# Reshaping a nanobody against a halobacterial acyltransferase

The starting design was a nanobody (VHH) that sat against an acyltransferase from Halobacteria, mainly through its CDR3 loop.

Target sequence: MTHRNADDKDLDTPSRTGVFVAQTETEREDAFSIRRTVFVEEQDVAEELEWDEHDEPDADATHLVAYDDGTVVGAARVRAYDEETAKIERVVVAADRRESGWGRRIMTTAEQEAEEMGFSKVILNAQIRVQPFYESLGYEAFGDEFMDAEIPHISMRKRL

Starting nanobody: QVQLQESGGGLVQAGGSLRLSCAASERDFSEYSVGWFRQAPGREREFLAQILGGDDKTYYAESVKDRTTISRDNAKNTVYLEMNNLNADDTGIYFCAADNPFYSDGIYGYAYWGQGTQVTVSS

Here is the predicted structure of the unmutated complex.
Amino acid sequence: MTHRNADDKDLDTPSRTGVFVAQTETEREDAFSIRRTVFVEEQDVAEELEWDEHDEPDADATHLVAYDDGTVVGAARVRAYDEETAKIERVVVAADRRESGWGRRIMTTAEQEAEEMGFSKVILNAQIRVQPFYESLGYEAFGDEFMDAEIPHISMRKRL
Amino acid sequence: QVQLQESGGGLVQAGGSLRLSCAASERDFSEYSVGWFRQAPGREREFLAQILGGDDKTYYAESVKDRTTISRDNAKNTVYLEMNNLNADDTGIYFCAADNPFYSDGIYGYAYWGQGTQVTVSS
């Protein structure tokens, strides 16, 4: 039995605060919008590299969207990696909300979703620079360091 | 709300060296990871070097690692980029960027960016 923050699009009054599974087209568009703002516009990731098959409507990816009093402030994507393992990707936080705890809130929800989907493990790729953040969440590095867009990265994993 | 200011840019002769400074408003800048990037006109921003907060481990882009040094002076709250044997391809705007890994949101890309300093290499 899964538990999620309830979303009712017809309750159009209180602005929401929290991290939610994107269940409506509007919520999905909000998640994609903040990813574009951060990765494409701010970080200069090429548009064609940001979007992939896991963003298509019939893909088995779960999109998360974060709201602060109704304002879109973050997103993430959770998908199957293998039978036991989910992969968390595309974690973003709006520039004006960074270092205020939103990344931790997004990761907590993403891990809960992965567990509810039946996965016992999570993997992700982290820039070396932010490895301590993921270690504080219980992730451990594995494998060799590698360069992606000439920035050092490491794969990390956590048992749920 | 960390404010970063680059300095040390300007005109440099080919074969020469540059030393750029990244000064921060935040008192405990030694806890911040700092990266240097550059952008030539009409090109994508390019990573050059980074120094990690806490342990000062350094990483360099392969294309420049044989002639580039990143370092930190905690007493001056400043991170430096030195690059030797400059050529015309090194012309561009150089940016420093920073974040604190323990308060970061685990995102790609640095949280704070300076406005950049122009380096022009003449032949």

Residues are numbered sequentially along each chain, not by an antibody scheme. In CDR3, binder D99 formed a salt bridge with target R129, binder D105 hydrogen-bonded to the target backbone, and binder I107 lay against target V91, V92, V93 and R98. From CDR2, binder L52 and Y59 covered target I128.

All structures and effects described here came from computation, not from experiment. Each mutant was built on the best design so far, the current lead, and compared with it.

## 1. D99→E

This substitution lengthened the binder's salt-bridge partner for target R129 by one methylene group. Annotation for D99→E: predicted to be strongly affinity-reducing.

The mutant could not be placed reliably on the target. Since the charge was unchanged, the reach of the carboxylate probably mattered. The starting design remained the current lead.

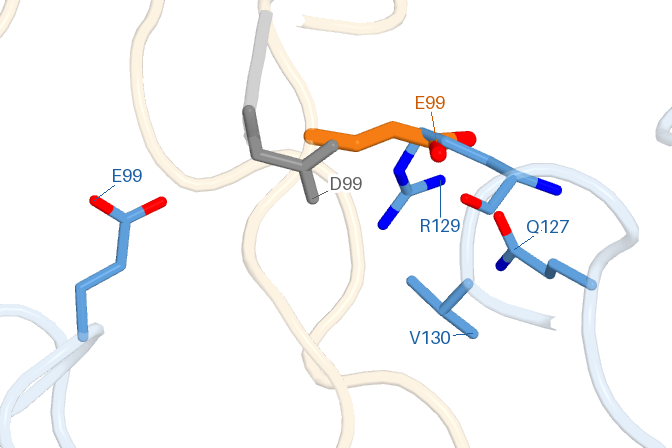
Binder D99→E laid onto the earlier pose near target Q127, R129 and V130, with the old side chain gray, the new one orange and target residues blue. These views use one predicted model apiece and draw its polar contacts as dashes; some don't hold up in repeat predictions, and the text doesn't count them.

## 2. Y103→K

Binder Y103, in CDR3, only grazed target E99. The Y103→K variant was a keeper, predicted to bind better, and became the current lead.

The lysine also made little contact with target E99, while binder Y108 gained a backbone hydrogen bond to target R129. A positive charge near the glutamate may have helped even without close contact.

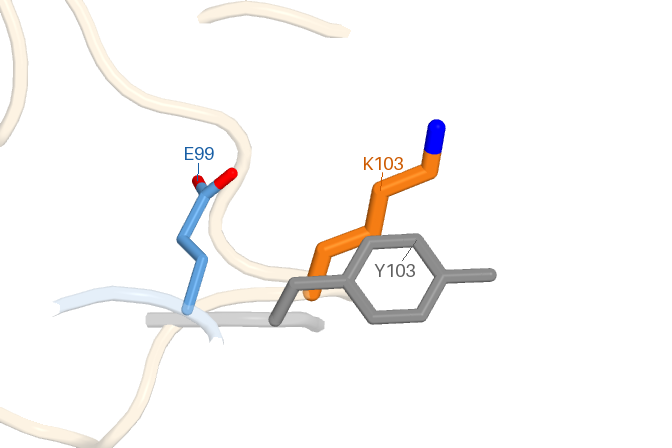
Binder Y103→K beside target E99.

## 3. D105→R + G109→E + Y110→E

In CDR3, binder D105 hydrogen-bonded to the backbone of target E99 and G101, and binder G109 brushed target Q43 and R129. Binder Y110 rested on target R129 and made a backbone hydrogen bond to target R98. Predicted outcome: a large loss of affinity.

No dependable pose emerged. An arginine side chain cannot accept hydrogen bonds as aspartate does, but crowding at position 109 or losing the ring at 110 could also have been responsible.

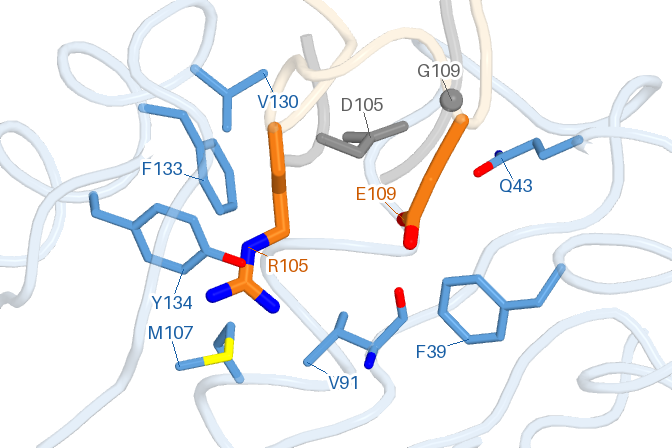
Binder D105→R + G109→E laid onto the earlier pose, among target F39, Q43, V91, F133 and Y134.

## 4. Y59→F + K103→I + A111→D

Binder Y59 lay on target I128 and P152 and hydrogen-bonded to target E145. In CDR3, binder K103 skimmed target E99, and binder A111 touched target R98. Annotation for the trio: predicted to be strongly affinity-reducing.

The modelled complex was too uncertain to read. Removing the tyrosine hydroxyl or the lysine charge might have hurt, but the three effects could not be separated.

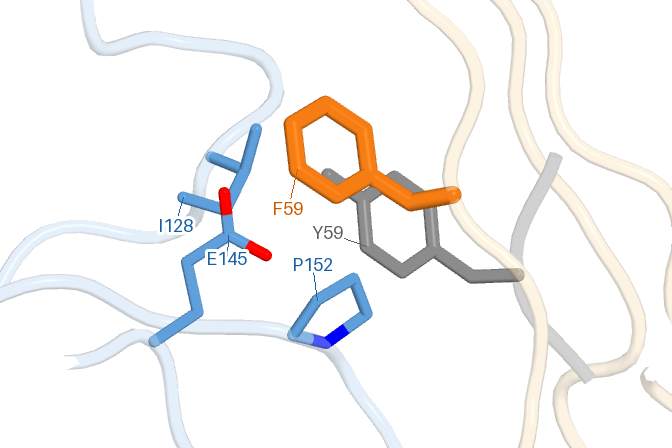
Binder Y59→F with target I128, E145 and P152.

## 5. G106→N

Binder G106, in CDR3, made a backbone hydrogen bond to target Y134. The G106→N variant was dropped, as it was predicted to bind worse.

It found no convincing position on the target. This version of the loop may have had trouble accommodating a side chain there.

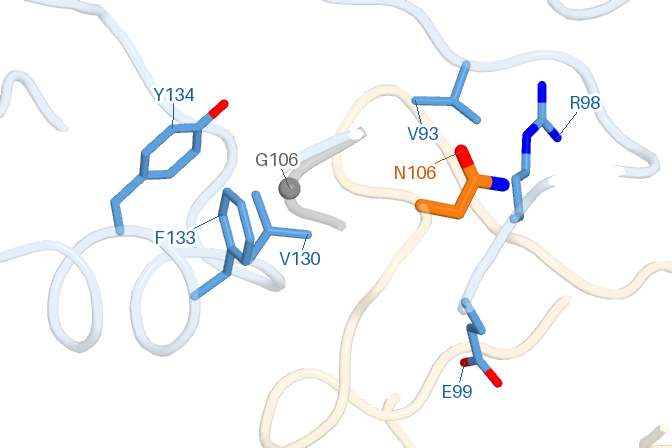
Binder G106→N laid onto the earlier pose, near target V93, R98, F133 and Y134.

## 6. K103→Y + G106→D + Y108→I

Binder K103 lay at the edge of target E99, and binder G106 bonded to target Y134. Binder Y108, also in CDR3, contacted target F39, Q43 and Q127, with backbone hydrogen bonds to target Q127 and R129. Predicted outcome: a steep loss of affinity.

There was no trustworthy pose. Undoing the favorable lysine probably contributed, though the roles of the other substitutions remained unknown.

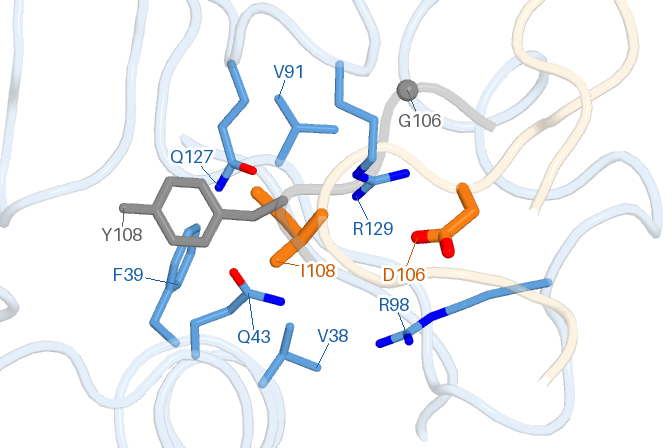
Binder G106→D + Y108→I among target F39, Q43, R98, Q127 and R129.

## 7. E31→D + Y108→D + Y112→F

Binder E31, in CDR1, had no lasting target contact. Binder Y108 lay against target F39, Q43 and Q127, while binder Y112, at the end of CDR3, touched and hydrogen-bonded to target E99. Annotation for this set: predicted to be strongly affinity-enhancing. All three substitutions entered the current lead.

Binder D31 still had no steady partner. Binder D108 kept the contact with target Q127 and the backbone bond to target R129, and binder F112 stayed on target E99 without the hydrogen bond. These sparser contacts did not explain the gain, although a small acid near target R129 may have suited the site.

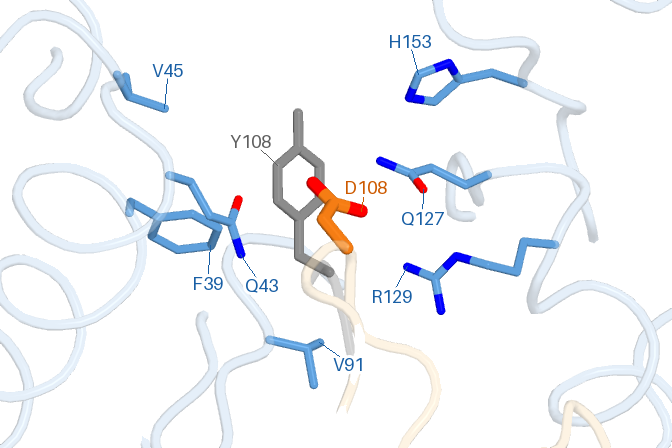
Binder Y108→D with target F39, Q43, Q127 and R129.

## 8. G106→N

The substitution recurred in the new lead, where binder G106 still made its backbone bond to target Y134. This G106→N variant was one to drop, predicted to bind far worse.

Binder N106 instead leaned on target R98 and made a backbone hydrogen bond to target R129. Its neighbor, binder I107, left target V92 and V93 and met target Y134. Disturbing that hydrophobic packing may have cost more than the new contacts returned in this background.

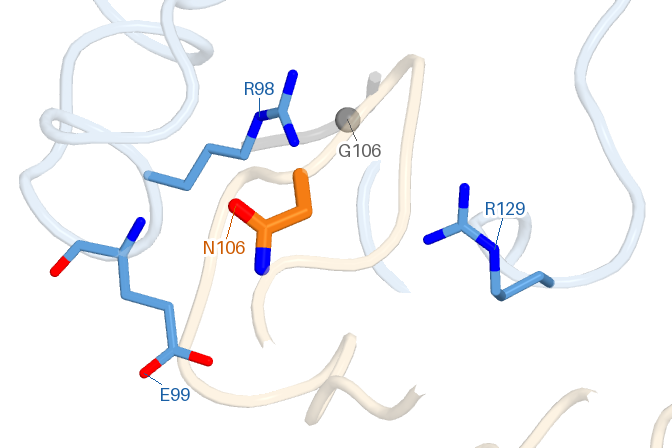
Binder G106→N near target R98, E99 and R129, with the old binder laid onto the new pose.

## 9. Q50→R + Y110→N + A111→V

Binder Q50, in CDR2, lightly touched target R129 and P152. Binder Y110 lay on target R129, and binder A111 on target R98 and E99. Predicted outcome: a large loss of affinity.

The binding position was left unresolved. Placing an arginine near target R129 while removing an aromatic partner was a plausible cause, but neither change was tested alone.

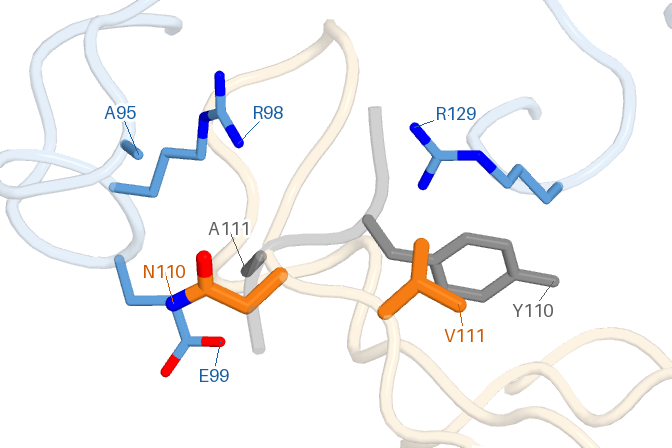
Binder Y110→N + A111→V with target A95, R98, E99 and R129.

## 10. A111→D

Binder A111 sat against the oppositely charged target residues R98 and E99. Annotation for A111→D: predicted to be affinity-enhancing. The mutant became the current lead.

Binder D111 stayed against target R98 and added a backbone hydrogen bond to it. Attraction to the arginine may have outweighed repulsion from nearby target E99. Elsewhere, binder framework residues Q1 and F37 reached target A95 and I151, respectively, while binder I107 lost target V91. This substitution had also been part of mutant 4, so a rejected combination can contain a change that helps in another setting.

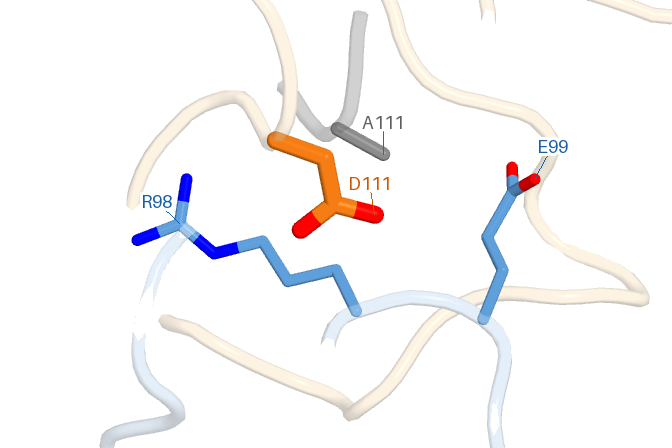
Binder A111→D beside target R98 and E99.

## 11. Y59→K

In the current lead, binder Y59 rested on target I128 and P152. The Y59→K variant was discarded, with far weaker predicted binding.

The lysine formed a salt bridge with target E145 and still touched target P152, but not I128. Framework contacts with target D44 and E150 also disappeared. The new charge pair apparently could not replace the broad surface of the ring.

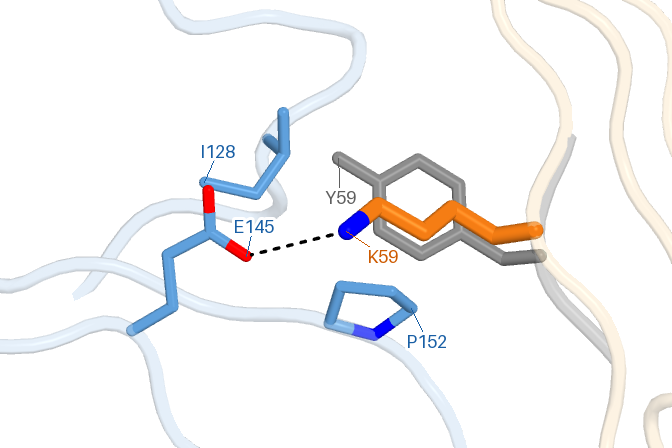
Binder Y59→K with target I128, E145 and P152.

## 12. F112→G

The ring of binder F112 lay against target E99. Predicted outcome for F112→G: a sharp loss of affinity.

Glycine held no stable contact, and binder S33, F37 and A61 lost their packing too, despite some new contacts elsewhere. The ring probably both covered the target and steadied the base of CDR3.

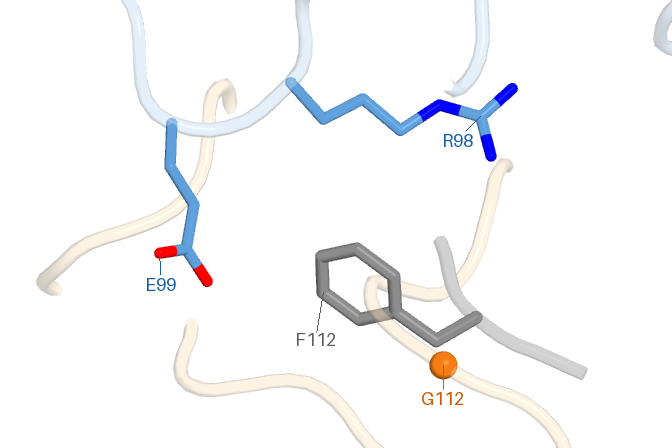
Binder F112→G beside target R98 and E99.

## 13. Y32→F + D105→P + D111→E

Binder Y32, in CDR1, grazed target E99. Binder D105 hydrogen-bonded to the backbone of target E99, W102 and G103, and binder D111 engaged target R98. Annotation for the combination: predicted to be strongly affinity-reducing.

No reliable complex was obtained. Proline was a natural suspect because it removes the carboxylate and restricts the backbone, but its effect was not isolated.

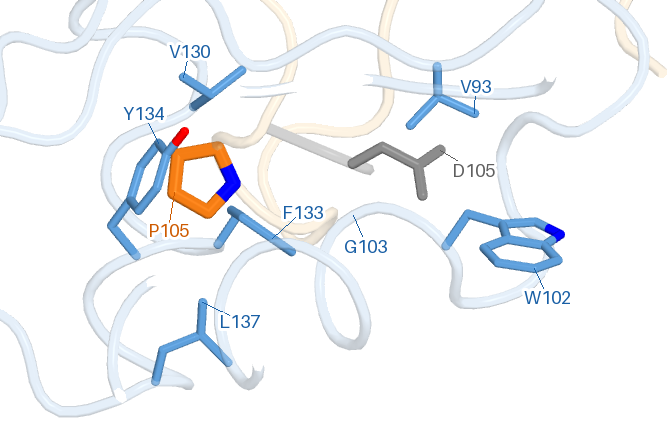
Binder D105→P laid onto the earlier pose, near target V93, W102, G103 and F133.

## 14. S33→N + G53→A + G106→N

Binder S33, in CDR1, touched target R129, and binder G53, in CDR2, had no steady partner. Binder G106 retained its backbone bond to target Y134. The triple variant was a keeper, predicted to bind better, and became the current lead.

Binder N33 added a hydrogen bond to the backbone of target R129, and binder N106 bonded to the backbone of target V93. Binder A53 made no lasting contact. Target E99 gained a salt bridge with binder R27 and a hydrogen bond with binder Y32, while binder D105 and I107 gave up some contacts.

G106→N had twice been unfavorable alone. Its companions, or the D111 acquired since, may have let it settle differently, or the other substitutions may simply have outweighed its cost.

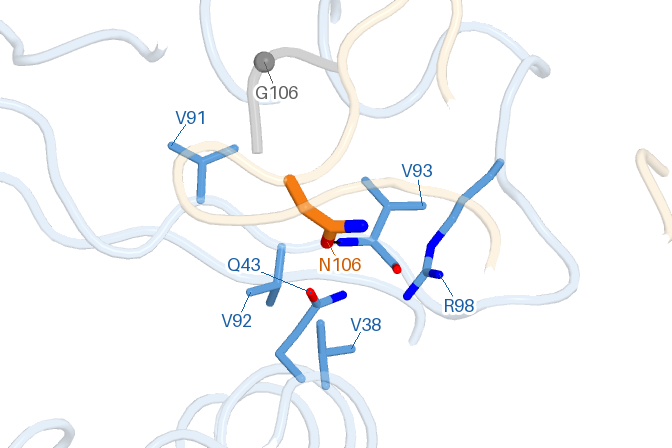
Binder G106→N near target V91, V92, V93 and R98, with the old binder laid onto the new pose.

## 15. D111→Y

Binder D111 lay against target R98 and made a backbone hydrogen bond to it. Predicted outcome for D111→Y: a large loss of affinity.

The tyrosine touched target R98 and E99 without that bond, and the nanobody shifted. Binder K57 and Y59 gained bonds to target E145, but binder R27 and Y32 let go of target E99. A bulky, neutral ring probably fitted this spot less well than the small acid.

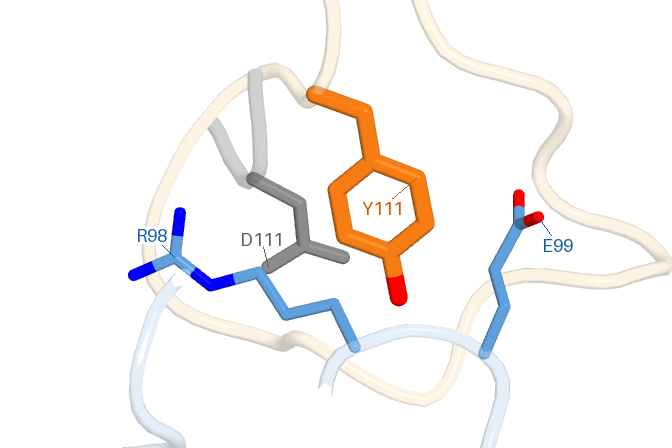
Binder D111→Y beside target R98 and E99.

## 16. N33→S + D108→Y + F112→Y

These substitutions restored three starting residues. Binder N33 had bonded to the backbone of target R129, binder D108 had contacted target F39 and Q127, and binder F112 had covered target R98 and E99. Annotation for the reversions: predicted to be strongly affinity-reducing.

The mutant lacked a credible pose, suggesting that the current lead depended on at least one of the replaced residues.

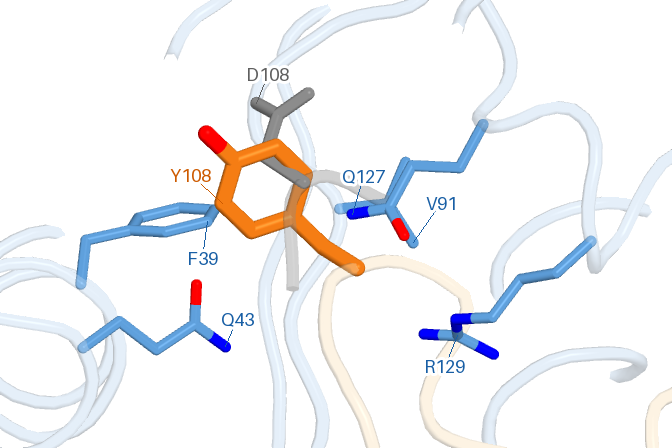
Binder D108→Y with target F39, Q43, V91, Q127 and R129.

## The final design and what the target wants

Mutant 14 was the best overall, with far better predicted binding than the start. It carried E31→D + S33→N + G53→A + Y103→K + G106→N + Y108→D + A111→D + Y112→F.

Final nanobody: QVQLQESGGGLVQAGGSLRLSCAASERDFSDYNVGWFRQAPGREREFLAQILAGDDKTYYAESVKDRTTISRDNAKNTVYLEMNNLNADDTGIYFCAADNPFKSDNIDGYDFWGQGTQVTVSS

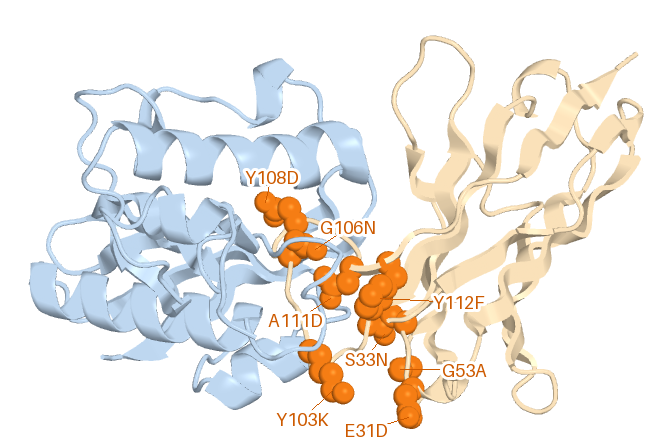
The whole final complex, with the target pale blue, the binder pale orange and side chains that differ from the start as orange spheres.

The predictions favored a binder that surrounded target R129, using a short acid at binder position 99 supported by N33, L52 and Y110. Along target R98 and E99, they favored lysine at binder position 103, aspartate at 111 and an aromatic ring at 112. Binder D105, N106 and I107 together held the backbone of target V91 and V93, while binder Y59, F37 and F47 supplied aromatic surface for target I151 and P152. Binder N33, N106, D108 and F112 arrived in beneficial groups and are best carried over with their companions.

The predictions argued against lengthening binder D99, trading the ring at 59 for lysine, putting tyrosine at 111 or stripping the side chain from 112. Replacing binder D105 or Y110 also fared poorly, though only combinations were tried. At binder position 106, glycine was favored in both direct comparisons, so asparagine there needs checking in each new background.